The starting design is a 120-residue nanobody that sits against a Mur ligase domain-containing protein from Nocardioides sp., meeting it with CDR3, part of CDR2 and several framework residues.

Target sequence: MEGSDVAAGLSARPVRPPLTPFRQIVDWLAAEAPVHADGDPTTLITGISLNSTRIVPGDLYAALPGAFTHGAEFARQALASGAVAVLTDSVGATMVPTGTPVAVVDAPRPLLGSLAAKI

Starting nanobody: QVQLVESGGGLVQAGGSLRLSCAASGSILSMYGVGWYRQAPGKQREVVATSSRSGITYYADSVKGRFTISRDNDKNTVDLQMNNLKPEDTADYYCRAVRFRRLWHKYDYWGQGTQVTVSS

Predicted starting complex, target first:
């Protein structure tokens, strides 16, 4: 029947990923490099992915230049899989669908470590 | 107000060539990232080729080695030279120009398209 210190309420503290508004992402990037952005600044980001085939809903998709392709060519697929915003460079910016929350910096890759730590 | 007008589409036999041109009025294209997109019937619009403001180009795998994007600042145009055309290149082709002016201010313009049909 009765537990002694029964968690009459839920004593569990569920671990949830932080919810980060897109504006906050842009502000963090702006502290490190010149940034441009568009789209809804209140969009909530819960993670970051560099791989368009491993998107988790709520992700910021980091669309990076590669040796043979540019990650932004897969932006539509990433958005269909649940990505909510894109971080890319000026090359990728012309590939991202109209209306997508997008942040543009000259070199996204060096910024990803600190950005991921803050998300 | 920027307007983009594509030209150069038409019917061509497989193996042939076409040159598409996108002329801009109302602004200078050298201030924009530009690109060519295409949409075949029943398919999603896909990127074909882009050129950044600084001249870095990208090509979709399906067109690498056959298509070339280029700019002509004197004419305020961006062109797509399409060689060795294949029936799967049949689509409506669209020009796009993108520019960020301020932190939260993007210009994003599309042309109305030009049709390319490649017969076998």
């Amino acid at each position: 029947m009765e537990g002694s210190d029964v968690a009459a309420g839920l004593s569990a503290r569920p671990v949830r990923p932080p919810l980060t508004p897109f504006r906050q992402i842009v502000d963090w990037l702006a502290a490190e490099a010149p940034v441009h952005a568009d789209g809804d600044p209140t969009t909530l980001i819960t993670g970051i992915s560099l791989n368009s085939t491993r998107i988790v809903p709520g992700d910021l998709y980091a669309a990076l230049p590669g040796a043979f392709t540019h990650g932004a060519e897969f932006a539509r697929q990433a958005l269909a899989s649940g990505a909510v915003a894109v971080l890319t460079d000026s090359v990728g910016a012309t590939m991202v669908p109209t209306g997508t929350p997008v942040a543009v910096v000259d070199a996204p890759r060096p910024l990803l470590g600190s950005l991921a730590a803050k998300i | 107000q920027v307007q983009l007008v594509e030209s150069g589409g038409g019917l061509v036999q497989a193996g042939g060539s076409l040159r598409l041109s996108c002329a801009a009025s109302g602004s200078i294209l050298s201030m924009y990232g530009v690109g060519w997109y295409r949409q075949a019937p029943g398919k999603q619009r896909e990127v074909v080729a882009t050129s950044s403001r600084s001249g870095i180009t990208y090509y979709a795998d399906s067109v690498k080695g056959r298509f070339t994007i280029s700019r002509d600042n004197d004419k305020n145009t961006v062109d797509l030279q399409m060689n060795n055309l294949k029936p799967e290149d049949t689509a409506d082709y669209y020009c796009r120009a993108v520019r960020f002016r301020r932190l939260w201010h993007k210009y994003d313009y599309w042309g109305q398209g030009t049709q390319v049909t490649v017969s076998s």

Residues are numbered sequentially along each chain, not by an antibody scheme. All structures here, and all verdicts on whether a mutation helps, harms or preserves binding, are computed rather than measured.

In CDR3, W104 lies against target F22, R23, V26, A37, D38 and P41, while F100 covers target strand residues H36, A37, V102 and V104. Binder Y37, R96, V98, D108 and W110 gather along the target's T94 to T98 stretch, where a helix runs into a loop. In CDR2, I56 meets target V91, and Y58 reaches target T69, H70, E73 and M95. Each new design is made from the best so far, called the incumbent.

The first design carries V98->D in CDR3 and scores far below the starting nanobody. The valine rests against target T94, whereas the aspartate variant has no reliable placement. A likely reason is the cost of stripping water from a carboxylate with no positive partner.

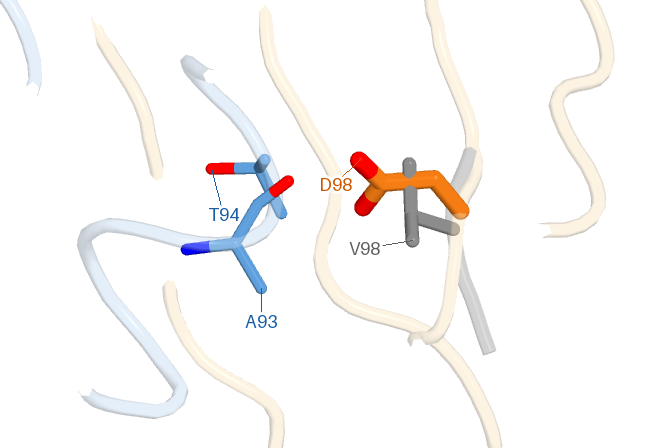
V98->D is overlaid on the earlier pose near target A93 and T94, with the old side chain gray, the new one orange and target residues blue. Dashes in these pictures mark polar contacts in a single prediction; some don't hold up in repeat predictions, and the text doesn't count them.

F100->M, also in CDR3, gives a far poorer predicted binder. The phenylalanine covers a largely nonpolar patch that includes target A37, V102 and V104, and with methionine no convincing complex emerges. Methionine is hydrophobic too, so its shape or flexibility may be the trouble.

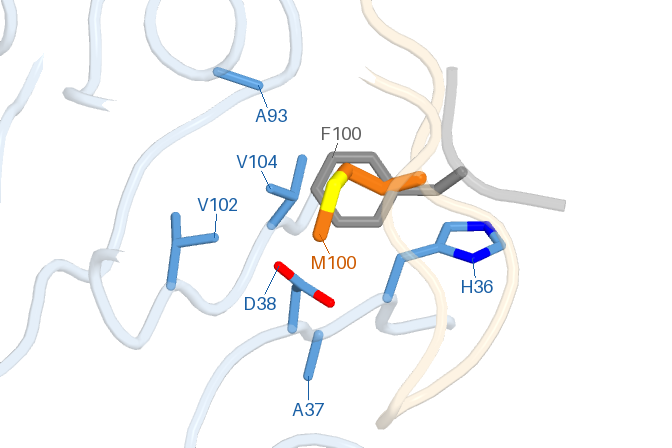
F100->M is overlaid on the earlier pose beside target H36, A37, V102 and V104.

With R96->T at the base of CDR3, the design scores far below the incumbent. The arginine hydrogen-bonds to target T98 and to the backbone of target T94 and V96. Threonine is probably too short to do likewise, and nothing is added to compensate, although the variant's position is too uncertain to inspect.

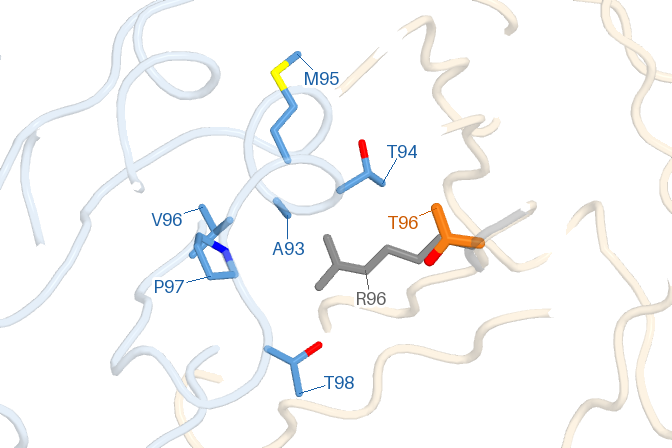
R96->T is overlaid on the earlier pose near target T94, V96 and T98.

The CDR3 pair H105->G and K106->R makes a better predicted binder. Where histidine only grazed target A37, glycine forms a backbone-to-backbone hydrogen bond with it. Arginine keeps the lysine's contact with target D38, adds a salt bridge to it and hydrogen-bonds to the backbone of target T100. Nearby, binder R101 gains a backbone hydrogen bond to target H36, while binder L103 loses its packing against target V35 and H36.

Glycine may let the loop settle closer to the strand, and arginine's broad guanidinium group can serve two partners at once. This design alone cannot divide the credit, and both mutations are carried forward.

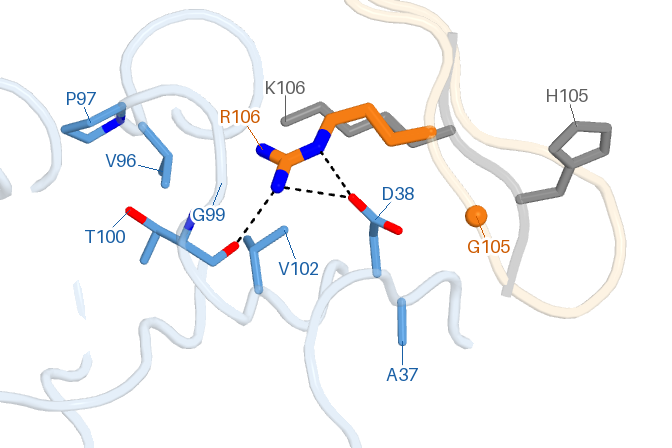
H105->G and K106->R are shown with target A37, D38 and T100.

Y58->I in CDR2 scores far below this new incumbent. The tyrosine lies against target E73 and M95 and hydrogen-bonds to the glutamate. Isoleucine has neither its reach nor its hydroxyl, which may be why the model cannot place the variant with confidence.

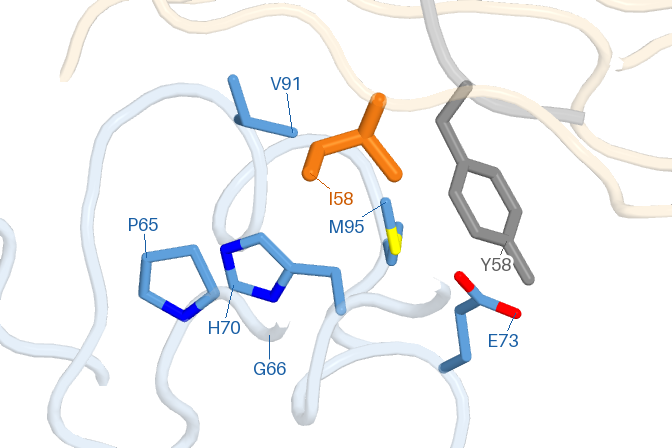
Y58->I is shown with target H70, E73 and M95.

Combining G33->Q in CDR1 with R96->V scores about level with the incumbent, which stays. Valine gives up the arginine's hydrogen bonds, and binder R106 and W110 lose polar contacts too. In exchange, glutamine reaches target S90, where glycine only brushed target T94. Binder Y37 also gains hydrogen bonds to target T94 and M95, and binder V47 meets target E73. These gains plausibly offset the losses, so R96 appears replaceable in some settings.

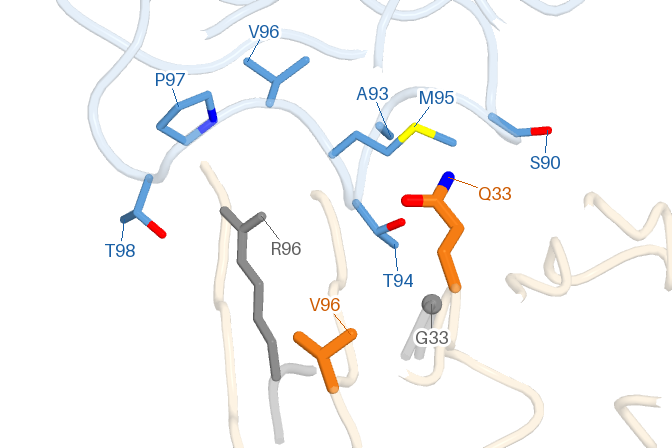
G33->Q and R96->V appear with target S90, T94, V96 and T98.

A design with I28->T in CDR1 and R101->K in CDR3 scores above the incumbent and replaces it. Position 28 has no lasting contact with the target before or after, and lysine keeps the arginine's backbone hydrogen bond to target H36. Binder Y58 gains contact with target T69, but the contacts do not clearly explain the improvement or assign it to either mutation.

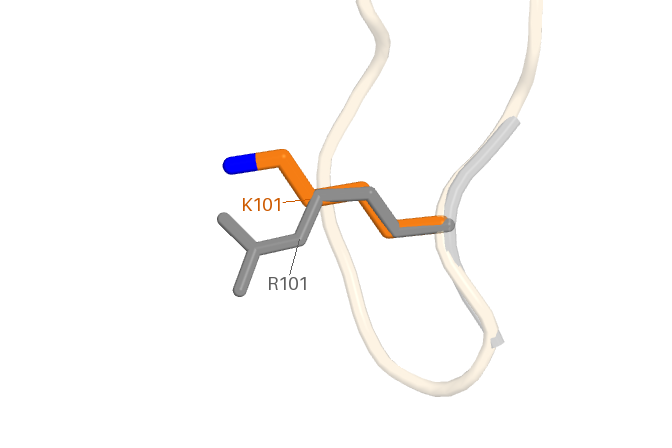
R101->K is shown with no target residue near enough to draw.

Y58->L together with R106->F yields a much poorer predicted binder, with no dependable binding geometry. Leucine removes a tyrosine that hydrogen-bonds to target E73 and the H70 backbone. Phenylalanine removes an arginine that pairs with target D38 and bonds to the T100 backbone. Neither nonpolar side chain can supply such bonds, and either could account for the drop.

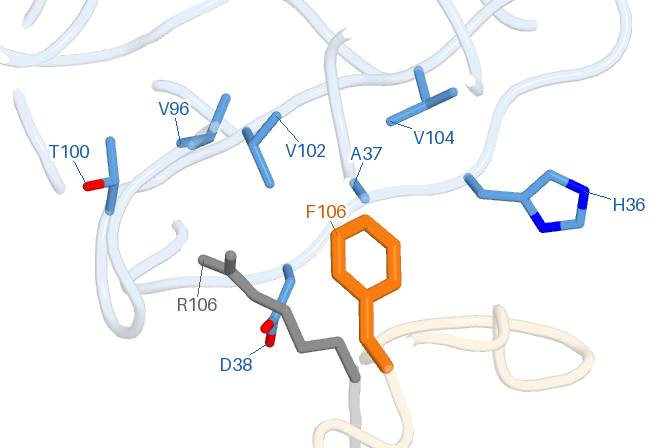
R106->F is shown with target D38, T100 and V102.

Next, V34->I in CDR1 and D108->Q in CDR3 score far below the incumbent. Position 34 still only skims target T94, and glutamine keeps the aspartate's packing and hydrogen bond with target T98. Binder R96 loses its bond to that threonine, while binder R45 gains a backbone bond to target R76. These modest shifts leave so large a fall unexplained.

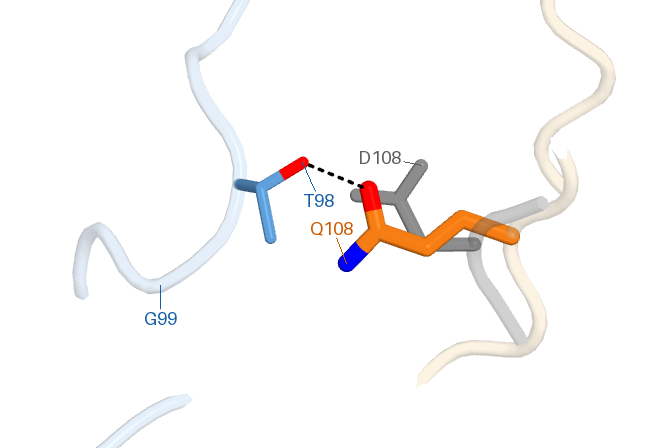
D108->Q appears beside target T98 and G99.

The reversion R106->K is a poorer predicted binder. Lysine keeps the packing and backbone hydrogen bond with target D38, but loses the salt bridge and the bond to the target T100 backbone. A new contact between binder S52 and target V91 does not make up the difference. Since binder G105 stays in place, this design isolates the arginine's contribution and suggests that its shape matters beyond its charge.

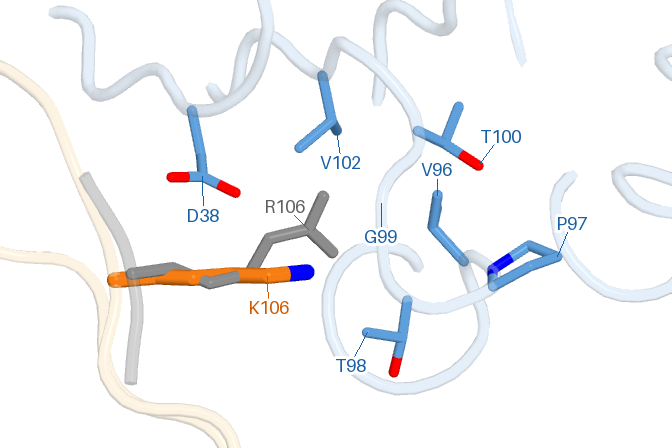
R106->K is shown with target D38, G99 and T100.

I56->H in CDR2, paired with R96->M, scores far below the incumbent. Histidine hardly reaches target V91, on which isoleucine rested, and methionine keeps none of the arginine's hydrogen bonds. Binder R106 also loses its salt bridge and its bond to target T100, though it gains one to the target V96 backbone, and binder W110 releases target T98. The damage may come from both sites.

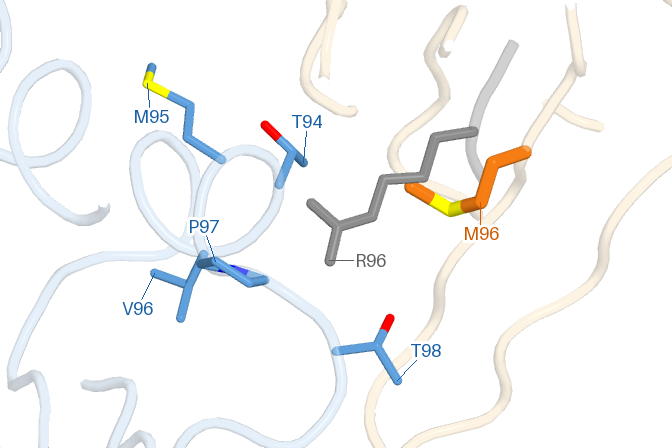
R96->M is shown along target T94 to T98.

With R102->L and G105->D in CDR3, the nanobody is a far poorer predicted binder and finds no well-defined position. The arginine only brushes target H36, but the glycine bonds backbone to backbone with target A37. Aspartate could crowd that pairing or be repelled by target D38, though the leucine may share the blame.

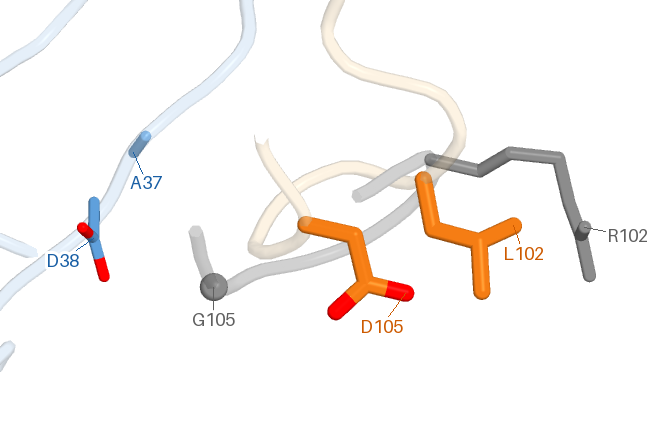
R102->L and G105->D appear with target A37 and D38.

The design carrying R96->I and W104->V scores far below the incumbent. Besides losing the arginine's hydrogen bonds, it loses a tryptophan that stretches from the target helix at F22, R23 and V26 to target A37, D38 and P41. Valine seems too small to span that surface, but the complex is uncertain and the two effects cannot be separated.

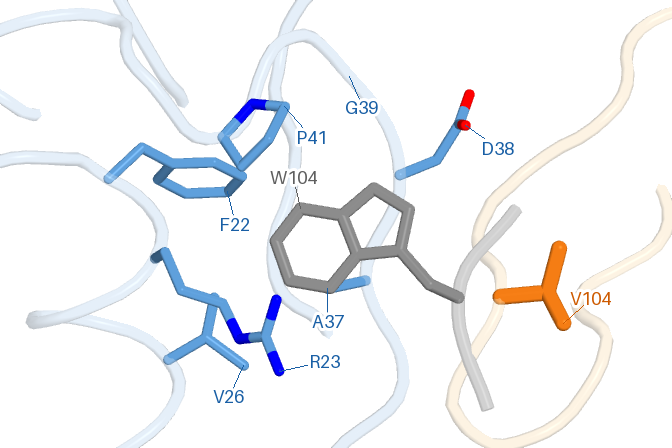
W104->V is overlaid on the earlier pose among target F22, R23, V26 and P41.

On its own, R102->A scores below the incumbent. Arginine makes only glancing contact with target H36, as alanine does with target V35 and H36. Farther away, binder Y58 loses its packing against target T69 and H70, while binder S52 gains target V91. The local contacts explain little, so the arginine may act indirectly, perhaps through loop shape or overall charge.

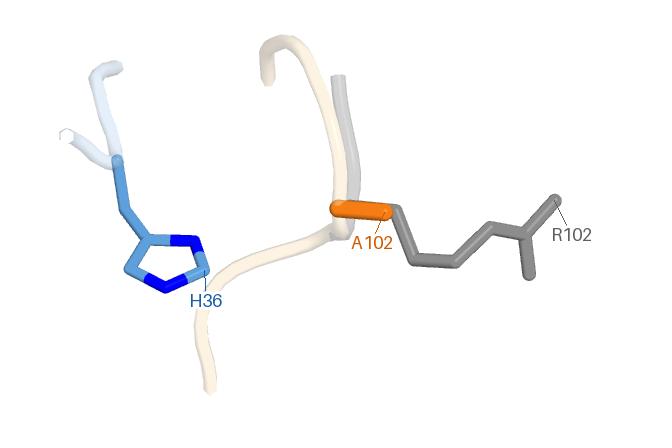
R102->A is shown beside target H36.

F100->I produces a better predicted binder and is carried forward. Isoleucine holds target H36, A37, V102 and V104 while giving up the ring's contacts with target D38 and A93. Binder K101 trades its bond to target H36 for a backbone-to-backbone bond with target A37, and binder R102 and V47 settle against target H36 and M95, respectively. Hydrogen bonds from binder R96 to target T98 and from binder W104 to target G39 are lost.

Set beside the methionine result, this suggests that the patch needs a well-fitting hydrophobic group, which need not be aromatic. A compact, branched side chain may let the neighboring backbone lie closer to the target strand.

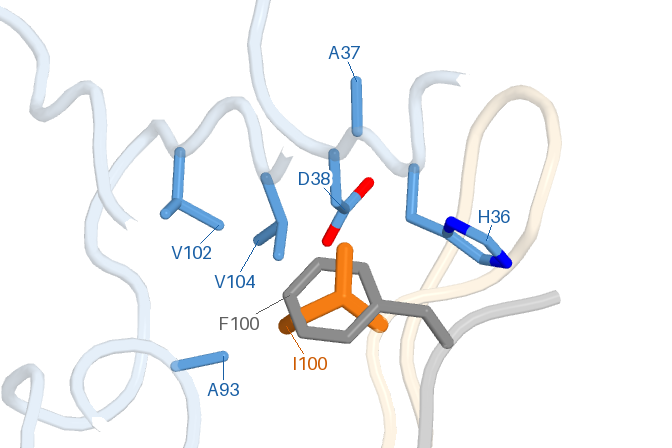
F100->I is shown with target H36, A37, V102 and V104.

Made on this incumbent, R106->K scores far below it. Lysine still touches target D38, but the salt bridge, the contact with target G99 and the bond to the target T100 backbone disappear. Binder D108 also stops packing against target T98. The same mutation costs more than before, a reminder that a substitution's effect depends on its surroundings.

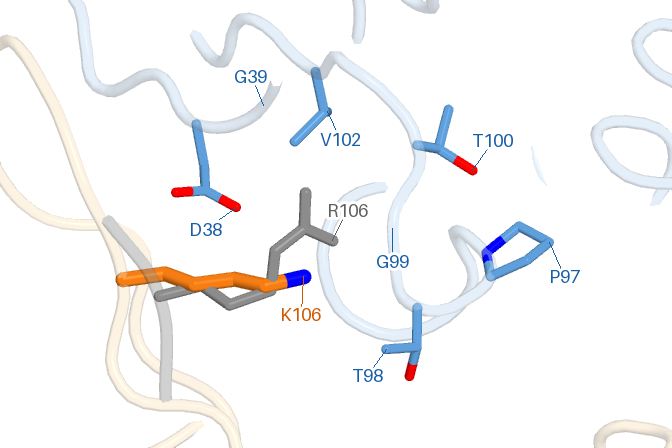
R106->K appears with target D38, T98, G99 and T100.

Y58->R is a poorer predicted binder than the incumbent. Arginine still lies against target H70 and M95, but loses target T69 and the hydrogen bonds to target H70 and E73. No salt bridge to that glutamate appears, despite the opposite charges. The long side chain seems to imitate some of tyrosine's packing without reproducing its hydrogen-bond geometry.

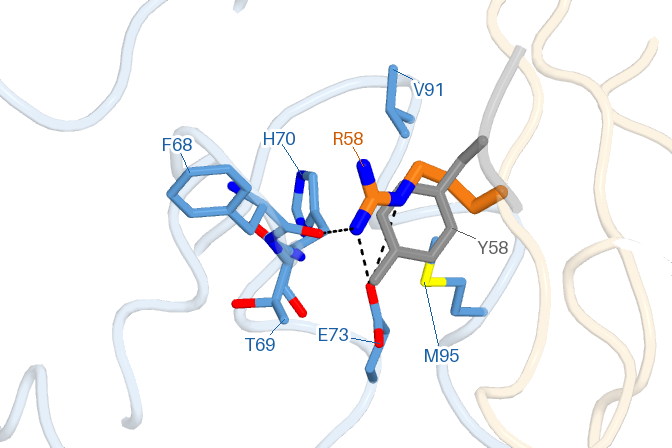
Y58->R is shown with target T69, H70, E73 and M95.

The charge reversal R106->D scores far below the incumbent, and no trustworthy complex is obtained. A short acidic side chain replaces the arginine that paired with target D38 and reached the target T100 backbone, probably turning attraction into repulsion.

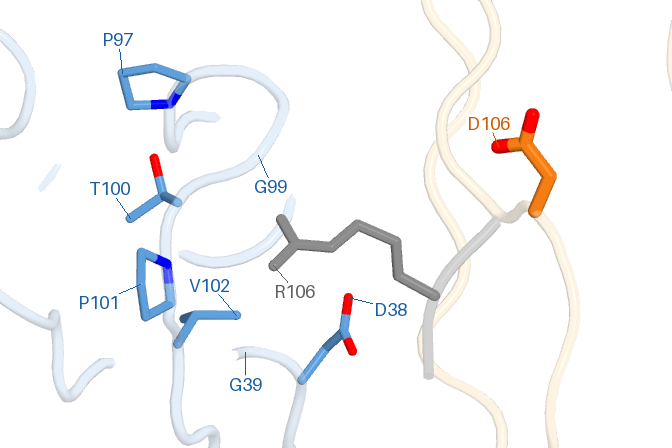
R106->D is overlaid on the earlier pose near target D38, G99 and T100.

G33->T in CDR1 with L103->G in CDR3 gives a much poorer predicted binder whose placement is unresolved. The original residues make only faint contacts, glycine with target T94 and leucine with target H36 and A37, so lost contacts hardly explain it. Removing one glycine and adding another may alter the shapes the loops prefer.

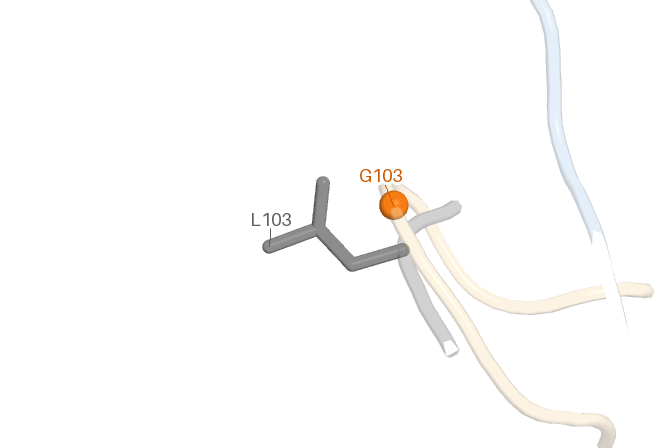
L103->G is shown with no target residue near enough to draw.

The best design overall is the incumbent carrying I28->T, F100->I, R101->K, H105->G and K106->R. It scores far above the starting nanobody, and its interface is predicted with confidence.

Final nanobody: QVQLVESGGGLVQAGGSLRLSCAASGSTLSMYGVGWYRQAPGKQREVVATSSRSGITYYADSVKGRFTISRDNDKNTVDLQMNNLKPEDTADYYCRAVRIKRLWGRYDYWGQGTQVTVSS

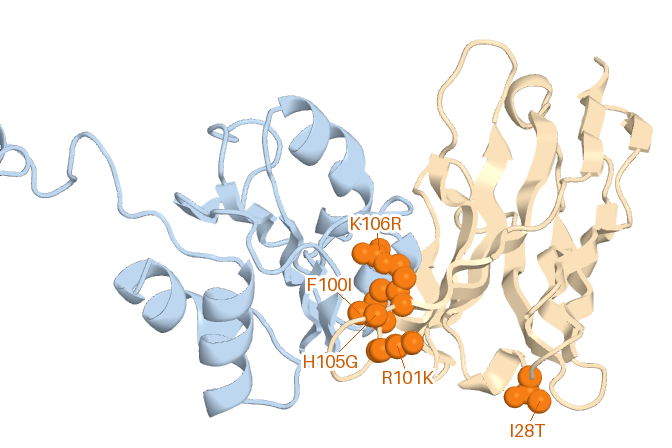
The whole final complex shows the target in pale blue, the binder in pale orange and the side chains that differ from the start as orange spheres.

Against this target, the predictions favor a CDR3 that pairs its backbone with the strand at target A37, here through binder K101 and G105. Around that pairing they favor a compact, branched hydrophobic residue at binder position 100, facing target V102 and V104, and an arginine at binder position 106 to link target D38 with the T100 backbone. Binder W104 supplies the broadest packing, although neither its contribution nor that of G105 is tested alone.

Elsewhere, the predictions favor tyrosine at binder position 58 for packing and hydrogen bonds around target H70 and E73, and a small nonpolar residue at binder position 98 against target T94. Arginine at binder position 96 suits the backbone of target T94 and V96, and its loss is tolerated only in the design combining valine with G33->Q. Binder D108 and W110 hold target T98.

The modelled results argue against aspartate at binder positions 98 and 106, and possibly 105, as well as methionine at 100, lysine at 106, and aliphatic or arginine replacements at 58. They also favor keeping binder R102, whose replacement by alanine lowers predicted binding even when it has little direct contact with the target.